# Nanobody replacements against a fimbrial biogenesis chaperone

Target, a fimbrial biogenesis chaperone from Pseudomonadota: MFFRPENLKGSVEDSASGLQWKLVKDGIETALEVRNPSAFHVSFSRVALVLDGKEIESENRPMVAPGKTERFVLNGLPVTPGVKAEVRFKTIDDYGGAVSHAVAL

Starting nanobody, numbered sequentially rather than by an antibody scheme: QVQLQESGGGLVQPGGSLRLSCAASGSISRIDAAGWYRQAPGKQREPVAISGVLGLTAYAEPVKGRFTISRDNAQNKVYLQMNSLKPEDTAVYYCWLKLYGRPPRSWGQGTQVTVSS

Folding the sequences together gives this model.
């Protein structure tokens, strides 16, 4: 039996691909912010920023609720405008499995 | 288990200089980043300087051009050179370190800096 509405993007994987990432200023440091525009909660087993080939793993991994924004603490990244970066993250799917993603910023 | 100890604080006249040191002891891995915060009486703790990943640095606006952060990773030390000190620089100064493989960052116990005529 299928209960998913036709107009709802229907899975955690779709929700993960729709996440909106940006670097934000936190005093003289940089934090990583995510907005979840989907109708689903998104849970993370890992979040990291890749900058100039170096991976900076976040200190925390809050779940992000539908329509909400959360911040990941990177510790030790100064405010650096205009640098090329990538977010690598793992989400926890409905079956407890980890799914890897990468998004250019 | 890492312990941080600040030193080099004290009483200084306006326009003077101090060099703060932060020494790390215990089980020390590679230092990925280091920095300084300060807290004046009755105020929130605020950032001062960071020597971060990729050799990048940043300074709080009130101290730009007057303070310089540096690191000696071989000796596990972090320094803050403070020049042209002003009464508003009076605070307890805290160092912190971020070690490879050890989130969250480690903090020192602080050293008092007093700038007064």
């Amino acid at each position: 039996m299928f209960f998913r509405p036709e107009n709802l993007k229907g899975s955690v994987e779709d929700s993960a691909s729709g996440l909106q990432w940006k670097l934000v200023k936190d005093g003289i440091e940089t934090a990583l912010e995510v907005r979840n525009p989907s109708a689903f909660h998104v849970s993370f087993s890992r979040v990291a920023l890749v900058l100039d080939g170096k991976e900076i793993e976040s200190e925390n991994r809050p779940m992000v609720a539908p329509g909400k924004t959360e911040r990941f603490v990177l510790n030790g990244l100064p405010v650096t405008p205009g640098v090329k970066a990538e977010v690598r993250f793992k989400t926890i799917d409905d079956y407890g499995g980890a799914v890897s993603h990468a998004v250019a910023l | 288990q890492v312990q941080l100890q600040e030193s080099g604080g004290g009483l200084v006249q306006p326009g003077g200089s101090l060099r703060l040191s932060c020494a790390a002891s215990g089980s020390i891995s590679r230092i990925d980043a280091a920095g300084w915060y300060r807290q004046a009486p009755g105020k929130q703790r605020e950032p001062v300087a960071i020597s971060g990943v990729l050799g990048l640095t940043a300074y709080a606006e009130p101290v730009k051009g007057r303070f310089t952060i540096s690191r000696d990773n071989a000796q596990n030390k972090v320094y803050l050179q403070m020049n042209s000190l002003k009464p508003e620089d009076t605070a307890v100064y805290y160092c912190w370190l971020k070690l490879y493989g050890r989130p969250p960052r480690s903090w020192g116990q602080g050293t008092q800096v007093t700038v007064s005529s």

All structures and outcomes below came from computed predictions, and none from an experiment.

## I50V

The binder with I50V was predicted to match the incumbent (the best design so far, here the starting one). In CDR2, I50 lay against target I28, E29, G76 and P78. Valine, one carbon shorter, kept all but E29, so that contact seemed dispensable. Isoleucine stayed.

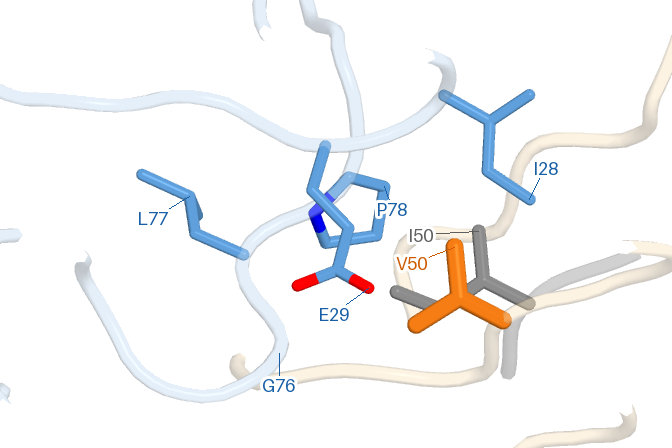
I50V beside target I28, E29, G76, L77 and P78, with the old side chain gray, the new one orange and target residues blue. Here and below, any dashes link polar atoms that lie close in one sampled model; some don't hold up in repeat predictions, and the text doesn't count them.

## R105G

The way I see it, R105G was a non-event for predicted binding. In CDR3, R105 had formed a salt bridge with target E29 and a hydrogen bond to N75, whereas glycine made no lasting contact. Binder A33 and K98 lost contacts too. However, binder Y37 picked up E29 and N75, and binder A58 reached I28, which may have compensated. Arginine was retained.

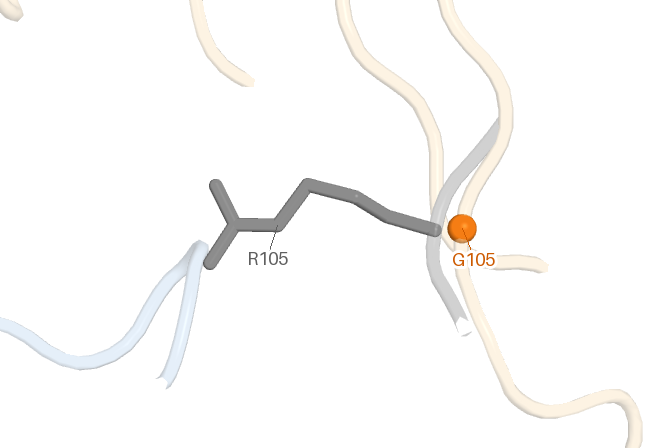
R105G, with the old binder superimposed on the new pose and no target residue near enough to draw.

## P103L

Variant P103L had higher predicted affinity than the incumbent and took its place. Proline at this CDR3 position touched only target E59, while leucine also reached E57 on the adjoining strand. Binder P104 gained contact with E59, although L56 lost target T80. Glutamate has a nonpolar stem beneath its charge, and the longer leucine probably covered more of that surface.

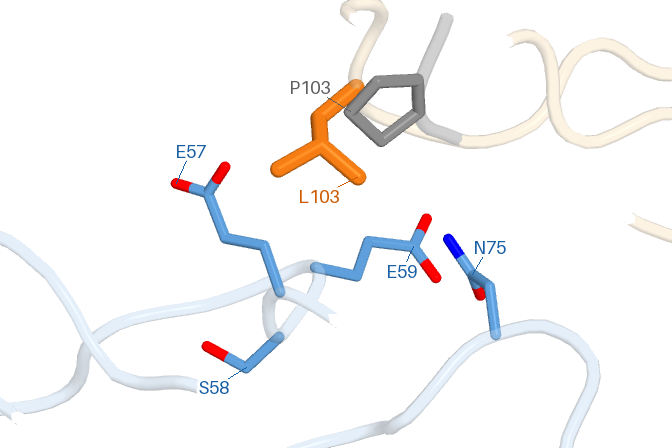
P103L with target E57, S58, E59 and N75.

## G52I

The binder with G52I was predicted to underperform the incumbent by a wide margin and was dropped. G52, in CDR2, only grazed target G76 and P78. With isoleucine, no reliable binding arrangement emerged, so there were no new contacts to inspect. My guess is that a bulky, branched side chain had no room so near the target loop.

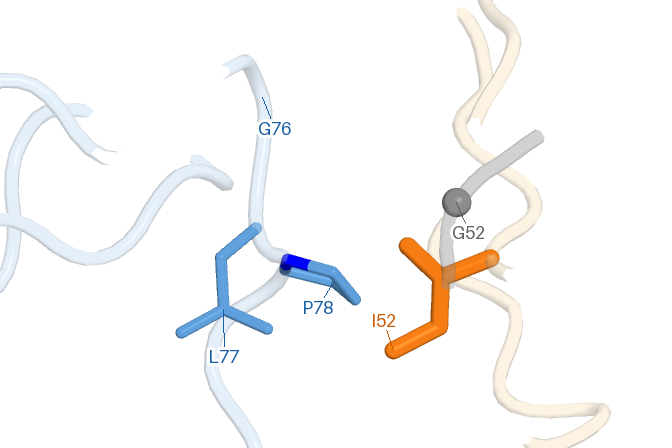
G52I with target G76, L77 and P78.

## G52A

To my eye, G52A was a loss for predicted binding. Alanine traded glycine's light touch on target G76 and P78 for packing against L77, and the binder shifted. Its I50 and L56 also met L77 and its W96 met N75, but A33 and I50 came off G76. Even a methyl group apparently disturbed the fit, so glycine stayed.

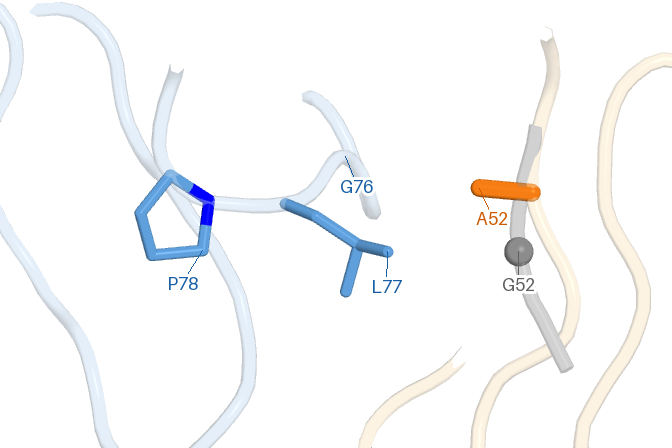
G52A with target G76, L77 and P78.

## I50V on the P103L background

Variant I50V again had predicted affinity similar to the incumbent's. As before, valine gave up target E29 while holding I28, G76 and P78. Either branched hydrophobic residue seemed adequate for this largely nonpolar patch, and the replacement was not kept.

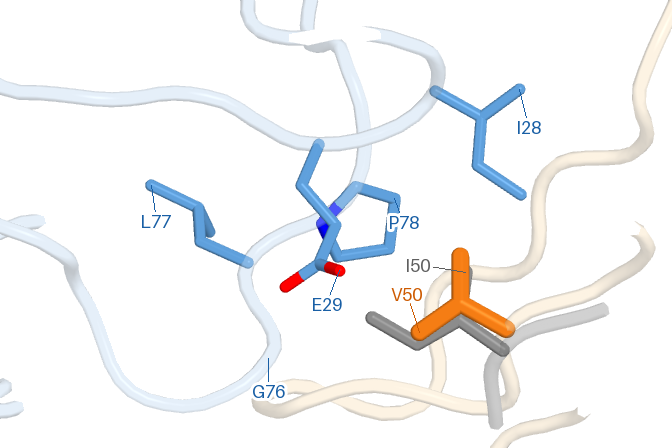
I50V with target I28, E29, G76, L77 and P78.

## A33V

The binder with A33V fell short of the incumbent in predicted binding and was set aside. Both residues at this CDR1 position rested on target G76, so the extra bulk bought no new partner. Binder P104 lost target E59, while binder R30 moved away from the like charge of target K54. I suspect valine was too large for the close approach to G76.

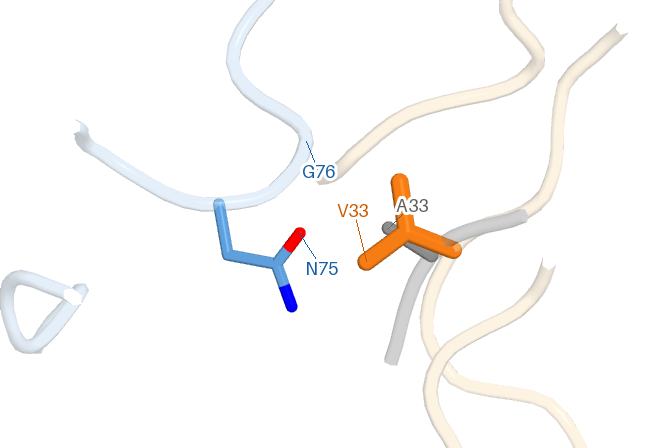
A33V with target N75 and G76.

## L103G

I read L103G as a loss for predicted binding. Glycine gave up leucine's packing on target E57 and E59 and made a backbone hydrogen bond to N75 instead. That bond apparently could not repay the missing side chain, and glycine may also have loosened CDR3. Leucine remained.

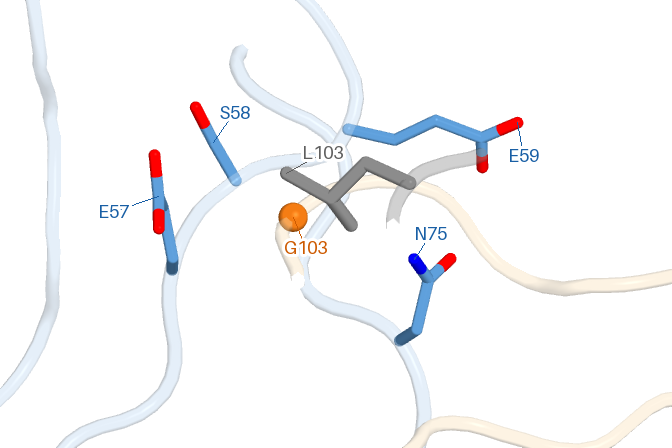
L103G with target E57, S58, E59 and N75.

## W96H

Variant W96H had far lower predicted affinity than the incumbent and was discarded. W96, at the base of CDR3, had rested against target G76, and the histidine version yielded no dependable pose. One contact hardly explained so large an effect. Perhaps the smaller, more polar ring failed to support the surrounding binder surface.

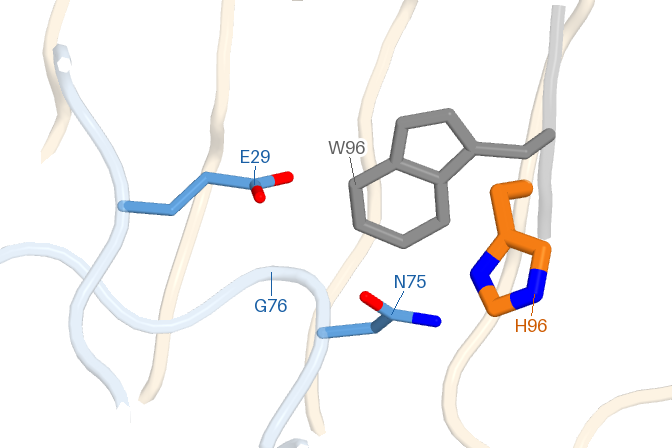
W96H with target E29, N75 and G76.

## L56E

The binder with L56E was predicted to be on a par with the incumbent. Glutamate lay against target P78 just as the CDR2 leucine had, presumably using its stem and leaving its charge in solvent. Binder V53 lost target L77 and binder R30 moved away from target K54, with no evident net effect. Leucine was kept.

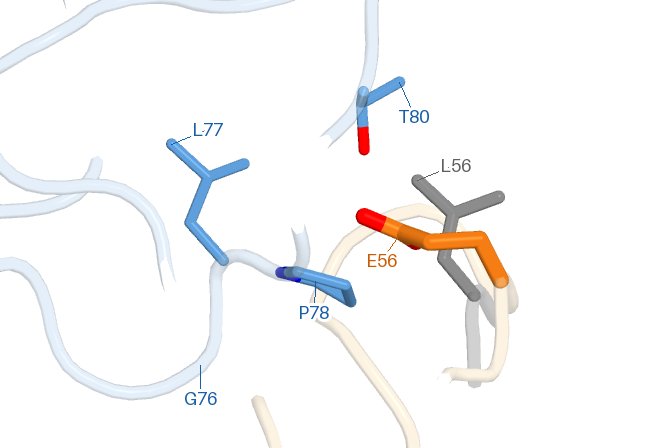
L56E with target G76, L77, P78 and T80.

## R105K

As I see it, R105K cost predicted binding, so arginine stayed. In this incumbent, R105 formed salt bridges with both target E29 and E59 and hydrogen-bonded to N75. Lysine kept the E29 bridge and packing on N75, but lost the other two interactions. Binder V53 also left target K54, while L56 regained T80.

Arginine's broad guanidinium group can serve several partners at once, which may explain the gap. Still, glycine had been tolerated here, although on an earlier background and with Y37 stepping in, so arginine was not always indispensable.

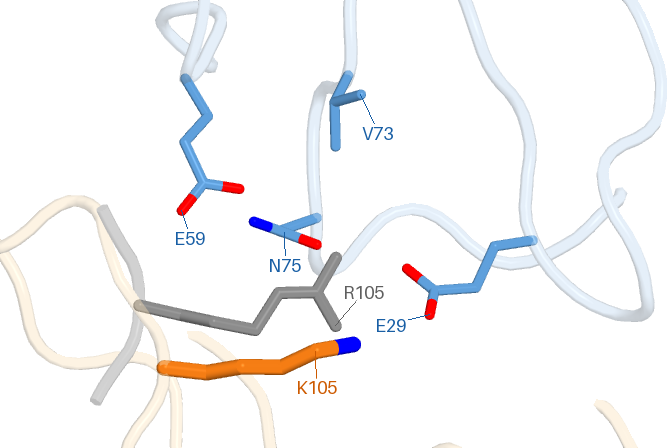
R105K with target E29, E59, V73 and N75.

## L103E

Variant L103E had lower predicted affinity than the incumbent and went no further. Leucine's packing on target E57 and E59 disappeared, leaving a carboxylate near the equally negative E59. Binder V53 also lost target K54. Repulsion probably added to the cost of the lost packing, which glycine had already suggested mattered.

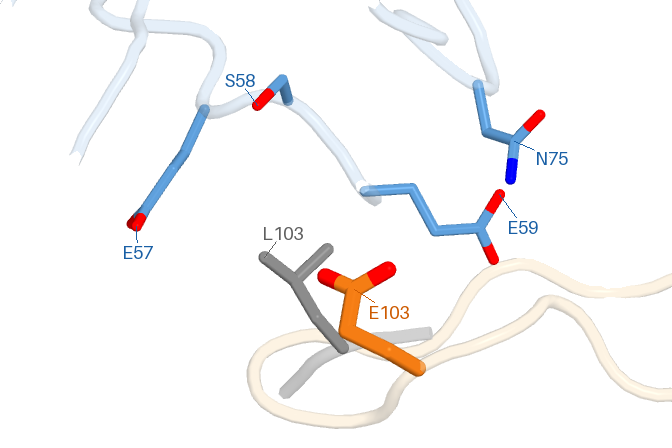
L103E with target E57, S58, E59 and N75.

## L54E

The binder with L54E trailed the incumbent in predicted binding and was rejected. In CDR2, L54 had nestled against target L51, D52 and K54. Glutamate lost that packing and sat near the negative D52, with no salt bridge to the target's K54. Binder V53 lost L77 and its backbone hydrogen bond to G76, and A33 also left G76. The mismatch seemed to unsettle the neighboring contacts.

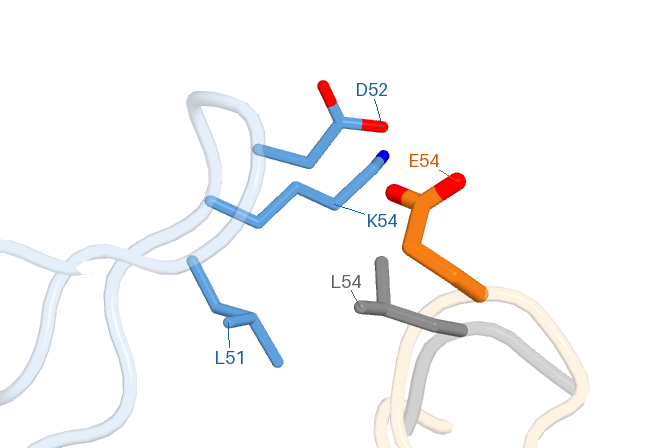
L54E with target L51, D52 and K54.

## P104S

From where I sit, P104S was a gain for predicted binding, and it joined P103L in the incumbent. Serine touched target E59 as proline had, but neighboring binder L103 gained a backbone hydrogen bond to N75. Removing the proline ring plausibly freed CDR3 to make that bond while keeping the leucine side chain, a combination L103G could not offer.

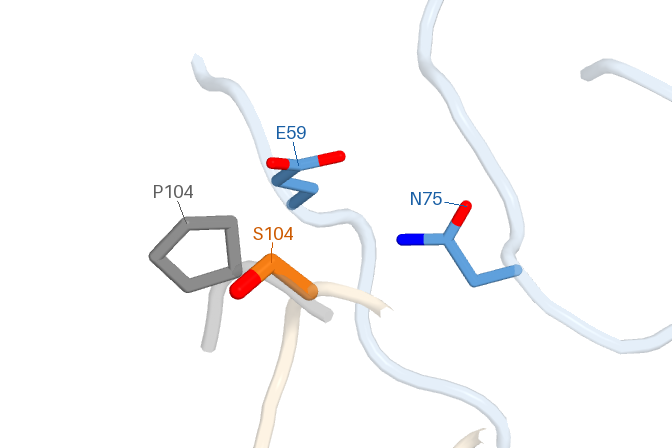
P104S with target E59 and N75.

## A58T

Variant A58T had much lower predicted affinity than the incumbent and was not kept. The CDR2 alanine only brushed target I28, P78 and V79. Threonine pressed against I28, and binder S104 gained a hydrogen bond to E59, but I50 lost G76 and V53 lost packing on both G76 and L77. The branched side chain may have wedged CDR2 away from the target loop.

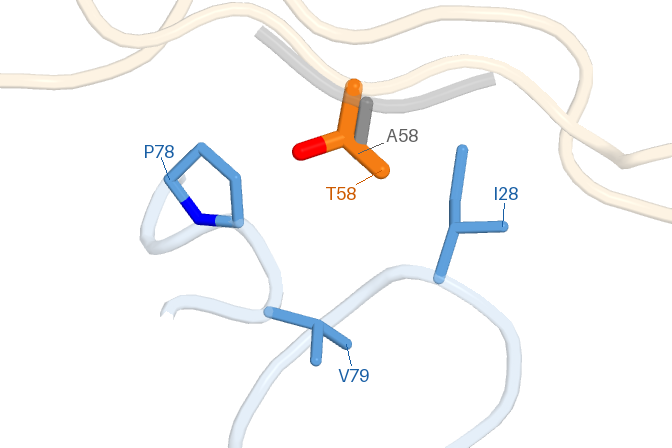
A58T with target I28, P78 and V79.

## T57D

The binder with T57D was predicted to hold level with the incumbent. Threonine and aspartate both merely skimmed target P78, and no other contact changed. This CDR2 side chain probably faced mostly solvent, where a charge would matter little. Threonine stayed.

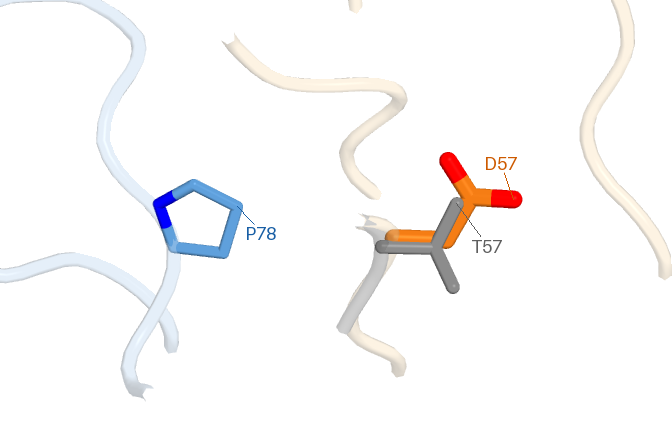
T57D with target P78.

## T57L

I would call T57L neutral for predicted binding. Leucine made only the same glancing contact with target P78, and binder L54 lost its touch on D52. The added hydrophobic surface seemingly found nothing to bury against, and the incumbent was unchanged.

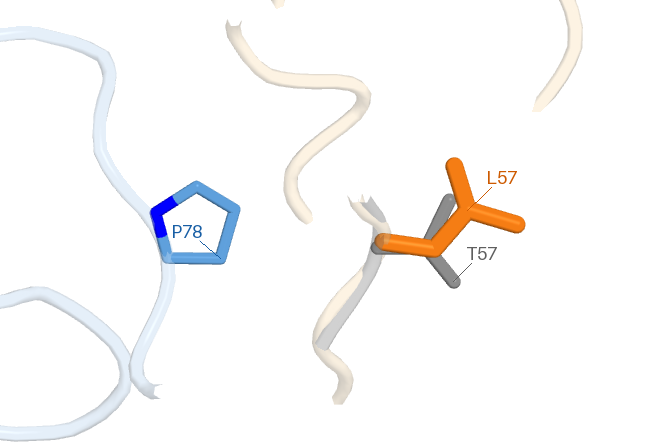
T57L with target P78.

## A33P

Variant A33P had lower predicted affinity than the incumbent, so alanine remained. Proline still sat on target G76, and binder L103 gained E59, but K98 lost N75. As with valine, a larger residue found no additional partner. Proline may also have constrained the CDR1 backbone unfavorably.

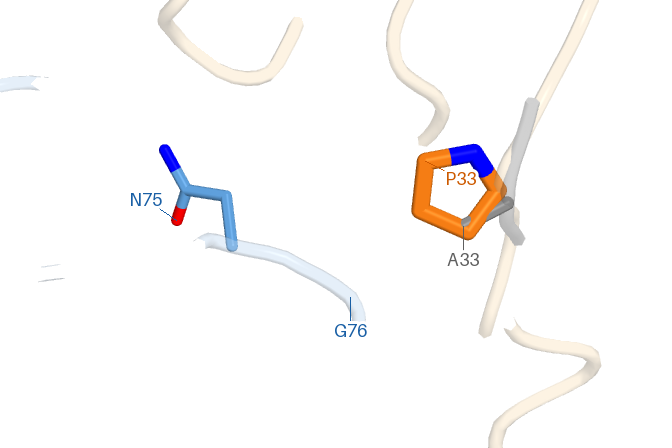
A33P with target N75 and G76.

## W96L

The binder with W96L was predicted to lag far behind the incumbent and was dropped. Tryptophan now only grazed target E29 and G76, and leucine made no persistent contact. Binder Y37 gained a hydrogen bond to E29, but V53 lost its packing and backbone hydrogen bond with G76, and S104 lost E59. With histidine also faring poorly, I infer that the large indole ring held the binding surface in shape.

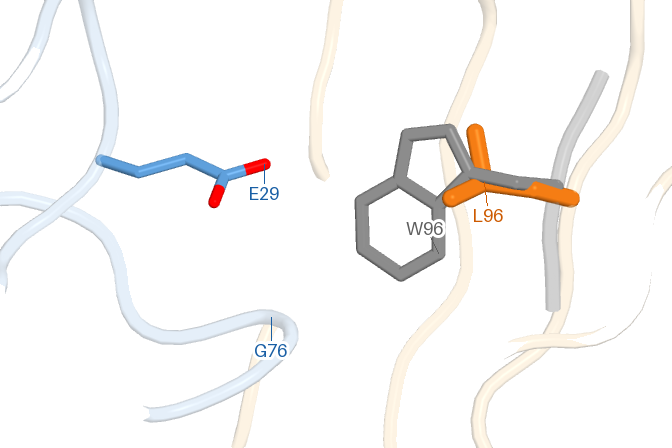
W96L with target E29 and G76.

## The resulting design

The best design overall was P103L/P104S. It had a confidently modelled interface and was predicted to bind far better than the starting nanobody.

Final sequence: QVQLQESGGGLVQPGGSLRLSCAASGSISRIDAAGWYRQAPGKQREPVAISGVLGLTAYAEPVKGRFTISRDNAQNKVYLQMNSLKPEDTAVYYCWLKLYGRLSRSWGQGTQVTVSS

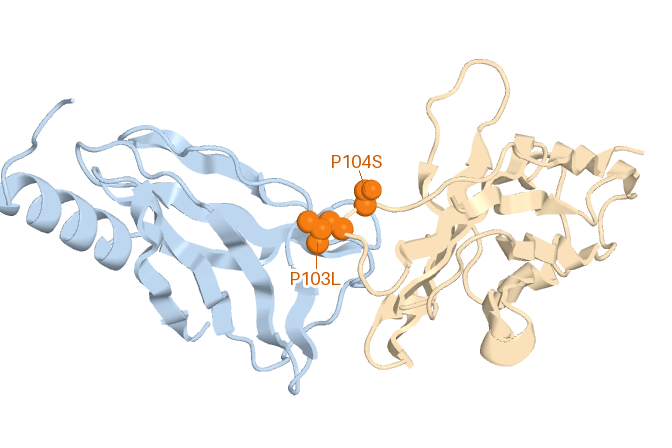
The whole final complex, with the target pale blue, the binder pale orange and the side chains that differ from the start as orange spheres.

## What this target wants from a binder

The predictions favored a close fit around the target's N75–P78 loop. Binder V53 made a backbone hydrogen bond to G76 and packed on I56 and L77, while isoleucine or valine at binder position 50 covered I28, G76 and P78. Hydrophobic binder L54 suited the patch formed by target L51, D52 and K54. Around these contacts, the models preferred small residues at binder A33, G52 and A58, and the large tryptophan at 96.

In CDR3, they favored leucine at 103 against target E57, with its backbone bonded to N75, and serine over proline at 104. Arginine at 105, engaging target E29 and N75, was preferred to lysine, although glycine was tolerated in the starting design.

The changes to avoid, by these predictions, were added bulk at binder 33, 52 or 58, a smaller residue at 96, glycine at 103, and acidic side chains at 54 or 103, where they faced target D52 and E59. Binder positions 56 and 57 accepted a negative charge with little predicted effect.